The target is the endoribonuclease YbeY from the Patescibacteria group: MLVEVNNVISASINKKWIRDFLLKSADIIKGRKIDVLSVALVGNSEIKKWNRKYRGENKITDVLSFDDPAEIIICWPRLIKQAKMQAHSRRKELAILLAHGFLHILGYDHKTKKQALLMQKKADKILEQLNIRTLEH

The starting binder is a nanobody, numbered sequentially along its chain: QVKLEESGGGLVQAGGSLRLSCAASGRTSSIIAMGWFRQTPGKERELVAAISLISGNTHYADSVKGRFTISRDNAKSTVYLQMNSLKPEDTAVYYCAAKLQFESDFYWGPGTQVTVSS

A model of the two together, with the target as the first chain:
């Protein structure tokens, strides 16, 4: 799997870390073959535009994912706000959103309670095996 | 599906204290964090304090550190904001917010007015 990272807003991030996280996630969670996975870090205006075009919602969201072509789009300003709200690091929030987007690309969903519990279990497996569940002070 | 209800707002003199409460009802088992935002007319809502219901970790805005304390009821989806050494600059509408797992939007309470007179 080739992972391409587009840092549209010049966020203070490590592209190698993002690539390594997603490559390792694909080893942990078995699923369909993905040849290329694209990740974009965007601002409020860009995510709102994509959310309106593809989901019909004229509002900011934290992450959008697409399965063909495989793509994860993350709103960086919303990620910062969510990290503060959950009282954890930006890196931990980035890991959570990357895992969420990746699982959606593999066909997991959270429309029902049973689906949400399964998706949570898979997300927890990724985060635990990659040592993201460490408490941060 | 989640309803938030704030209480404890009001008028207080500078240097005084207030305690805000926020009770969550409905699908509270999915709530992973709760917090307080505040808003003055013509400005965006700003995060004041937040607590993770998973870890118990807290976050505070720089402007309230050392004066405000967020806490939770161990048995309920209820959070409190103890506001000490209040200043006129703390005058705002205070909104309770909840973050649910797998949901991008925050749930908001209707807000409670806090007015600090000099």
């Amino acid at each position: 799997m080739l992972v391409e990272v587009n840092n549209v807003i010049s966020a203070s991030i490590n592209k190698k870390w993002i690539r390594d996280f997603l490559l390792k996630s694909a080893d942990i969670i078995k699923g369909r073959k993905i040849d290329v996975l694209s990740v974009a870090l965007v601002g409020n205006s860009e995510i709102k535009k994509w959310n309106r075009k593809y989901r019909g919602e004229n509002k900011i969201t934290d992450v959008l994912s697409f399965d063909d072509p495989a793509e994860i789009i993350i709103c960086w300003p919303r990620l910062i706000k969510q990290a503060k709200m959950q009282a954890h690091s930006r890196r931990k929030e980035l890991a959570i959103l990357l895992a969420h987007g990746f699982l959606h690309i593999l066909g997991y969903d959270h429309k029902t309670k049973k689906q949400a519990l399964l998706m949570q279990k898979k997300a927890d497996k990724i985060l635990e095996q990659l040592n993201i569940r460490t408490l941060e002070h | 599906q989640v309803k938030l209800e704030e209480s404890g707002g009001g008028l207080v003199q500078a240097g005084g204290s207030l305690r805000l409460s926020c009770a969550a009802s409905g699908r509270t088992s999915s709530i992973i964090a709760m917090g307080w935002f505040r808003q003055t007319p013509g400005k965006e809502r700003e995060l004041v304090a937040a607590i993770s219901l998973i870890s118990g970790n807290t976050h505070y805005a720089d402007s309230v550190k050392g004066r405000f304390t967020i806490s939770r009821d161990n048995a309920k989806s209820t959070v409190y904001l103890q506001m000490n050494s209040l200043k006129p600059e703390d005058t705002a509408v205070y909104y309770c917010a909840a973050k649910l797992q797998f949901e991008s939007d925050f749930y908001w309470g209707p807000g409670t007015q806090v007015t600090v007179s000099s």

The site centres on a target helix bearing K81, Q82, K84, M85 and Q86. The binder's CDR3 loop also reaches the target's K59 to D62 loop and a patch around H100 and H110. All structures and binding effects here are computed estimates, untested by experiment.

## Mutant 1

Q: Binder N57 grazes target A87, E136 and H137, while binder K99 rests against target Q82. Tell me plainly: does N57R with K99R help or harm binding?

A: It helps, by prediction, and this becomes the running best. R57 lies against target H137. R99 keeps the Q82 contact, hydrogen-bonds to target Q86 and forms a salt bridge with target E93. Binder S52 and the I32 backbone also gain bonds to Q86. Arginine's broad, charged tip can serve several partners, which may explain the gain, though neither substitution is tested alone.

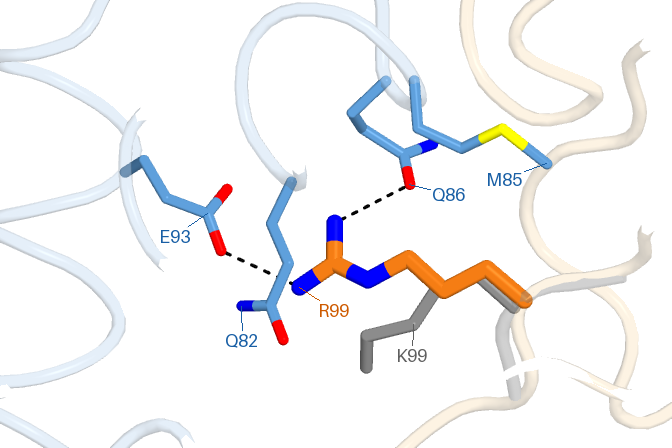
K99R beside target Q82, M85, Q86 and E93, with the old side chain gray, the new one orange and target residues blue. Each close-up shows one of several predicted models, with close polar atoms joined by dashes; the discussion ignores those that don't recur across predictions.

## Mutant 2

Q: Binder A33 touches target M85 and Q86, R99 engages target Q82, Q86 and E93, and F106 covers target K81, Q82 and M85. True or false: combining A33S, R99K and F106Y strengthens binding.

A: False; predicted binding is far weaker, with no reliable placement. Losing arginine's bonds or adding a hydroxyl to the F106 ring could be responsible.

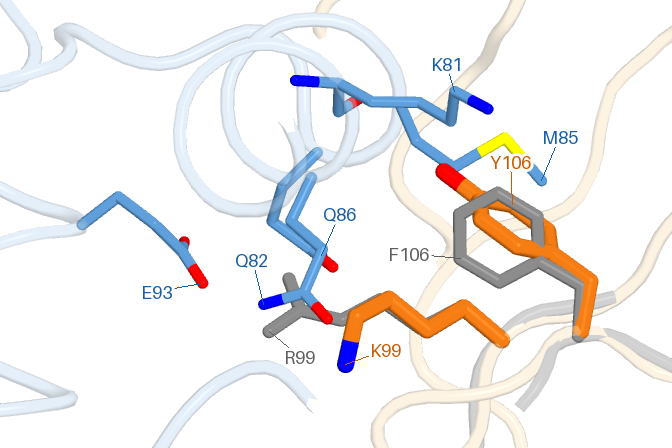
R99K and F106Y overlaid on the earlier pose, near target K81, Q82, M85, Q86 and E93.

## Mutant 3

Q: Binder A33 sits against target M85 and Q86, S55 skims target E136, and R57 meets target H137. Does the A33S, S55D, R57N mutant outperform the running best?

A: Yes, it is predicted to, and all three substitutions carry forward. S33 hydrogen-bonds to target Q86 and the M85 backbone. D55 has no lasting contact, and N57 only brushes target A87. Binder R99 now also touches M85, and S104 gains bonds to target R78 and the D62 backbone. Serine's small hydroxyl plausibly suits the helix's polar groups, though its contribution is not isolated.

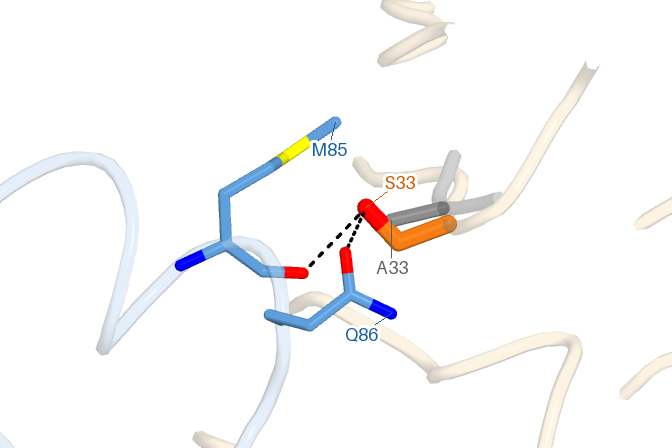
A33S beside target M85 and Q86.

## Mutant 4

Q: Binder S29 has no stable contact, Q101 hydrogen-bonds to target Q120, and F106 lies on target K81, Q82 and M85. If we make S29F, Q101P and F106Y, do we lose affinity?

A: Yes, predicted affinity falls sharply, and the binding pose is uncertain. Proline cannot make glutamine's bond and may distort CDR3. F106Y is also suspect, since mutant 2 shares it.

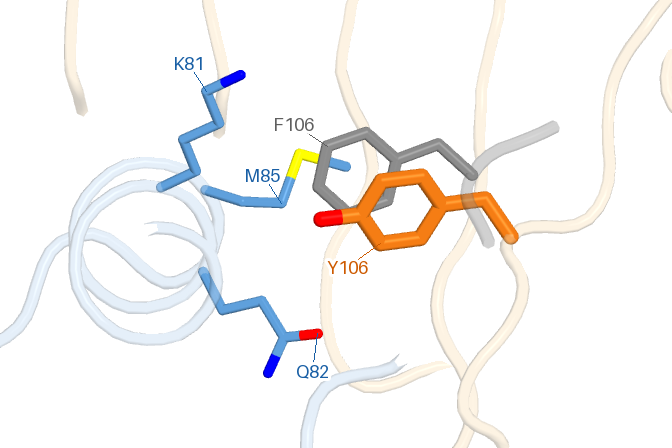
F106Y beside target K81, Q82 and M85.

## Mutant 5

Q: Binder F102 nestles against target H100, H110 and A116, while S104 touches target T61 and bonds to D62 and R78. Plainly, does F102M with S104E help or harm?

A: It harms modelled binding. M102 contacts target H110, M119 and Q120 but leaves H100. E104 forms salt bridges with target R55 and K59, yet sits near the target's acidic E57 and D62. Binder D105 loses its salt bridge to target R78. Charge repulsion and the missing aromatic ring may outweigh the new pairings.

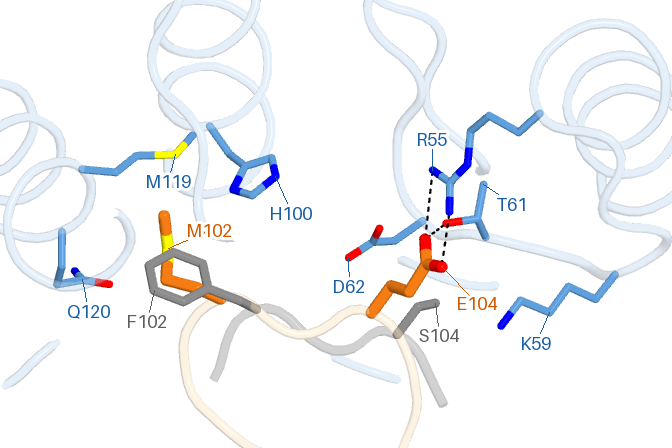
S104E and F102M among target R55, K59, T61, D62, H100, M119 and Q120.

## Mutant 6

Q: Binder G35 just reaches target M85, and S52 hydrogen-bonds to target Q86. True or false: G35L with S52T strengthens binding.

A: False; computed binding gets much weaker, and no dependable pose emerges. Leucine may crowd M85, and threonine's methyl could disturb the bond to Q86.

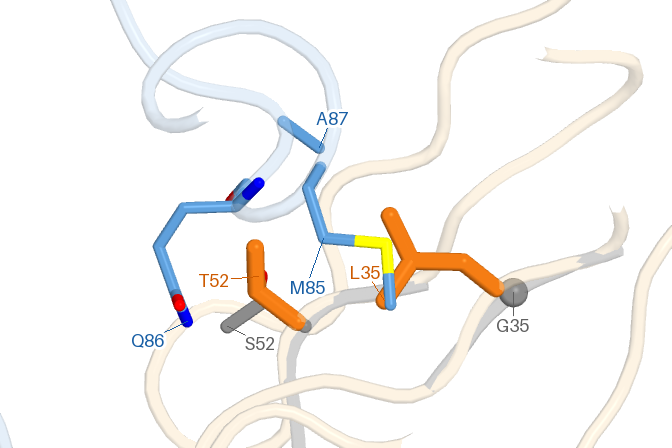
S52T and G35L overlaid on the earlier pose, near target M85, Q86 and A87.

## Mutant 7

Q: Binder S33 bonds to target M85 and Q86, A50 touches M85, and Q101 bonds to target Q120. Does the S33Q, A50V, Q101K mutant outperform the running best?

A: No, it is predicted to underperform badly. Its contacts cannot be assigned with confidence, but larger side chains at 33 and 50 may leave too little room for the target helix.

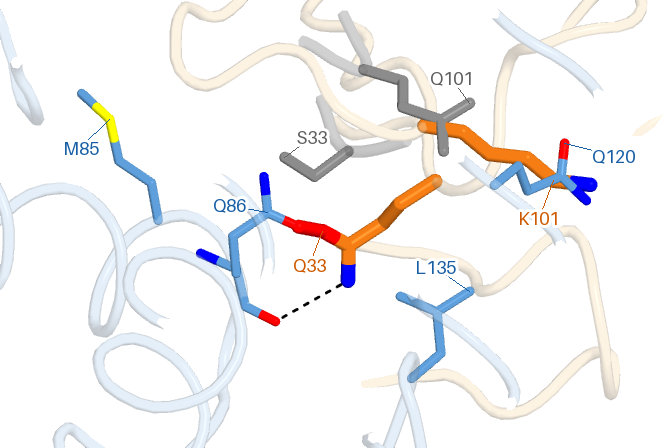
S33Q and Q101K with target M85, Q86, Q120 and L135.

## Mutant 8

Q: Binder I32 touches target Q86 and bonds to it through the backbone, while R99 engages target Q82, M85, Q86 and E93. If we make I32G and R99I, do we lose affinity?

A: Yes, expected affinity drops steeply. G32 makes no steady contact. I99 rests on M85 and Q86 without the hydrogen bond or salt bridge, and binder S52 also loses its bond to Q86. Nonpolar contact seemingly cannot replace this polar network, and glycine may loosen CDR1.

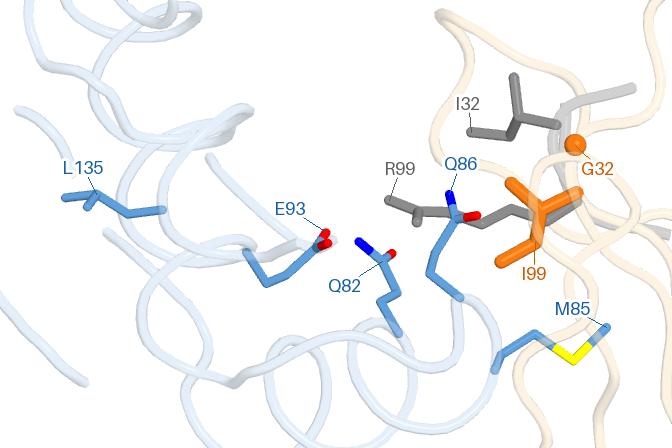
R99I and I32G with target Q82, M85, Q86, E93 and L135.

## Mutant 9

Q: Binder G35 grazes target M85, F102 meets target H100, H110 and A116, and F106 covers target K81, Q82 and M85. Tell me plainly: do G35A, F102D and F106G together help or harm?

A: They greatly harm predicted binding, leaving no trustworthy pose. Removing both aromatic rings probably strips away much of CDR3's buried surface.

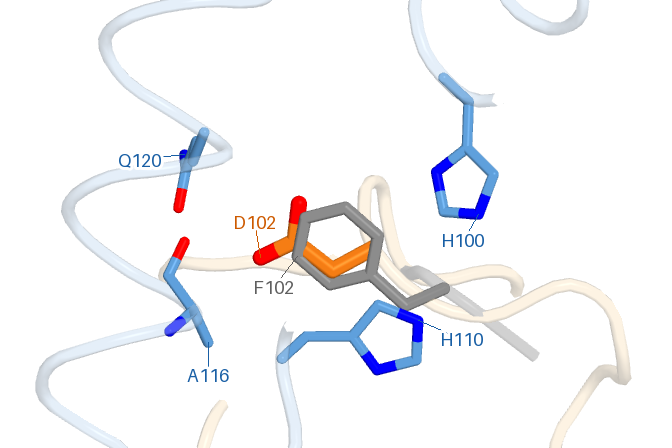
F102D beside target H100, H110, A116 and Q120.

## Mutant 10

Q: Binder A50 touches target M85, H59 touches target K84 and A87, and R99 spans target Q82, M85, Q86 and E93. True or false: combining A50D, H59W and R99H strengthens binding.

A: False; modelled binding is far weaker, and the placement is unsure. Aspartate would put a charge against nonpolar M85, tryptophan adds bulk, and histidine is probably too short and weakly charged to pair with E93.

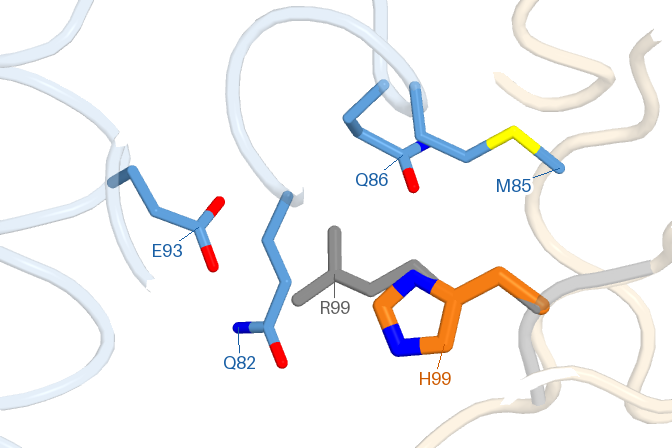
R99H overlaid on the earlier pose, near target Q82, M85, Q86 and E93.

## Mutant 11

Q: Binder I32, S33 and R99 all bond to target Q86, with S33 also holding the target's M85 backbone and R99 its E93. Does the I32L, S33A, R99K mutant outperform the running best?

A: No, it underperforms in the prediction. L32 scarcely reaches Q86, while A33 and K99 touch the helix without bonding to it. Binder S52 loses its bond too, and S104 loses some of its own. This suggests that the helix rewards hydrogen bonding beyond simple contact.

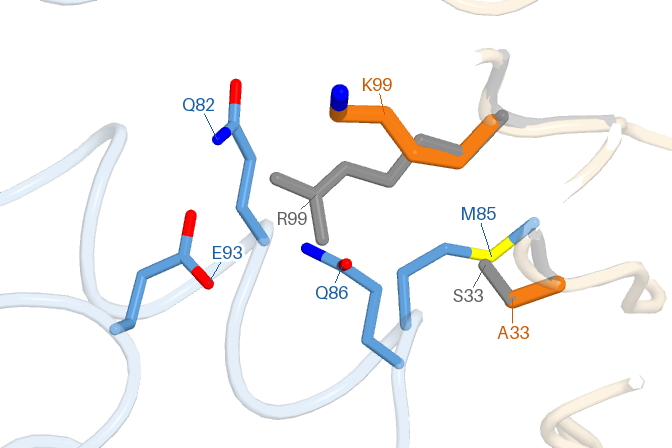
R99K and S33A beside target Q82, M85, Q86 and E93.

## Mutant 12

Q: Binder G35 skims target M85, and S104 engages target T61, D62 and R78. If we make G35S and S104D, do we lose affinity?

A: Yes, computed affinity falls a long way, and the binder shifts. S35 bonds to the M85 backbone in place of binder S33, and I32 leaves target Q86, although binder S29 and S30 gain bonds to target Q120. D104 bonds to T61 and R78 but lies near negatively charged D62. As in mutant 5, repulsion there is a plausible cause.

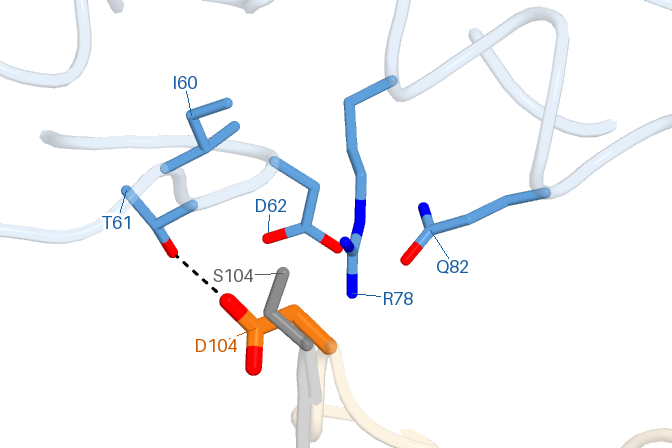
S104D among target I60, T61, D62, R78 and Q82.

## Mutant 13

Q: Binder S33 bonds to target M85 and Q86, I51 brushes M85, and Q101 bonds to target Q120. Plainly, does combining S33N, I51R and Q101A help or harm?

A: It severely harms predicted binding, with no convincing pose. Asparagine, like glutamine, may be too large at 33. Arginine at the usually buried position 51 could also upset the nanobody's fold, and alanine gives up the side-chain bond to Q120.

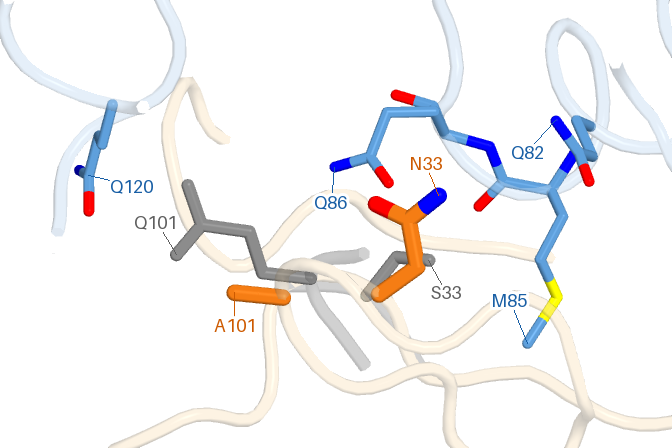
S33N and Q101A overlaid on the earlier pose, near target Q82, M85, Q86 and Q120.

## Mutant 14

Q: Binder S52 bonds to target Q86, A97 grazes target M85, and D105 forms salt bridges with target K59 and R78. True or false: combining S52R, A97T and D105R strengthens binding.

A: False; binding is expected to be far weaker, and the pose is unresolved. R105 would face positive charges, and R52 may not fit beside Q86.

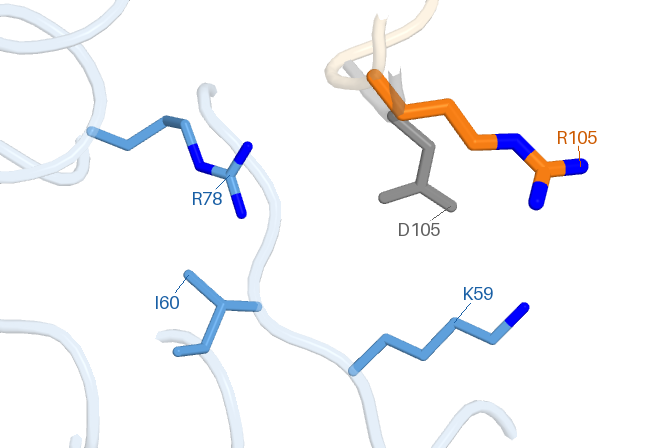
D105R beside target K59, I60 and R78.

## Mutant 15

Q: Binder M34 and G35 lightly touch target M85, and H59 leans on target K84 and A87. Does the M34V, G35K, H59Y mutant outperform the running best?

A: No, its predicted binding is much poorer, with no reliable placement. A long, charged lysine near M85 is one possible cause. Every mutant replacing G35 fares badly, though each carries other substitutions.

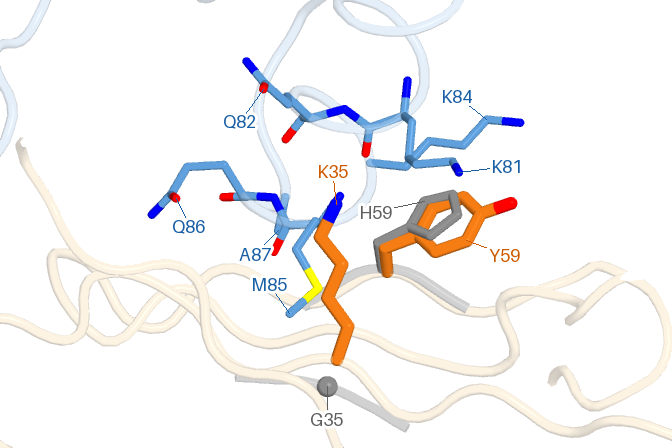
H59Y and G35K overlaid on the earlier pose, near target K81, Q82, K84, M85, Q86 and A87.

## What the target wants

The overall best is mutant 3, which differs from the start by A33S, S55D and K99R. It has a confidently modelled interface and far better predicted binding than the starting nanobody.

Its sequence is: QVKLEESGGGLVQAGGSLRLSCAASGRTSSIISMGWFRQTPGKERELVAAISLIDGNTHYADSVKGRFTISRDNAKSTVYLQMNSLKPEDTAVYYCAARLQFESDFYWGPGTQVTVSS

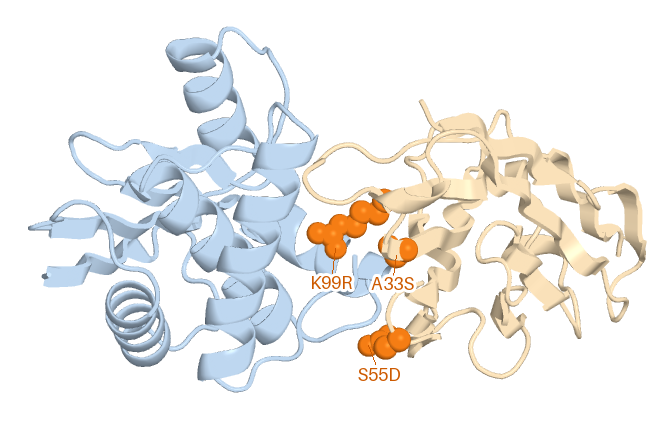
The final complex, with the target pale blue, the binder pale orange and side chains that differ from the start as orange spheres.

The predictions favor a binder that surrounds target M85 with nonpolar surface and offers target Q86 hydrogen bonds. Binder F37, A50 and F106 supply the surface, while S33, S52, R99 and the I32 backbone supply the bonds. Arginine at 99 also reaches target E93.

Elsewhere in CDR3, they favor glutamine at 101 for target Q120, phenylalanine at 102 against target H100 and H110, a small neutral hydroxyl at 104 beside target D62, and an acid at 105 for target K59 and R78.

They disfavor added bulk at binder 33, 35, 50 and 52, replacing R99, altering the rings at 102 and 106, negative charge at 104 and positive charge at 105. Because every mutant combines substitutions, each of these preferences is an inference.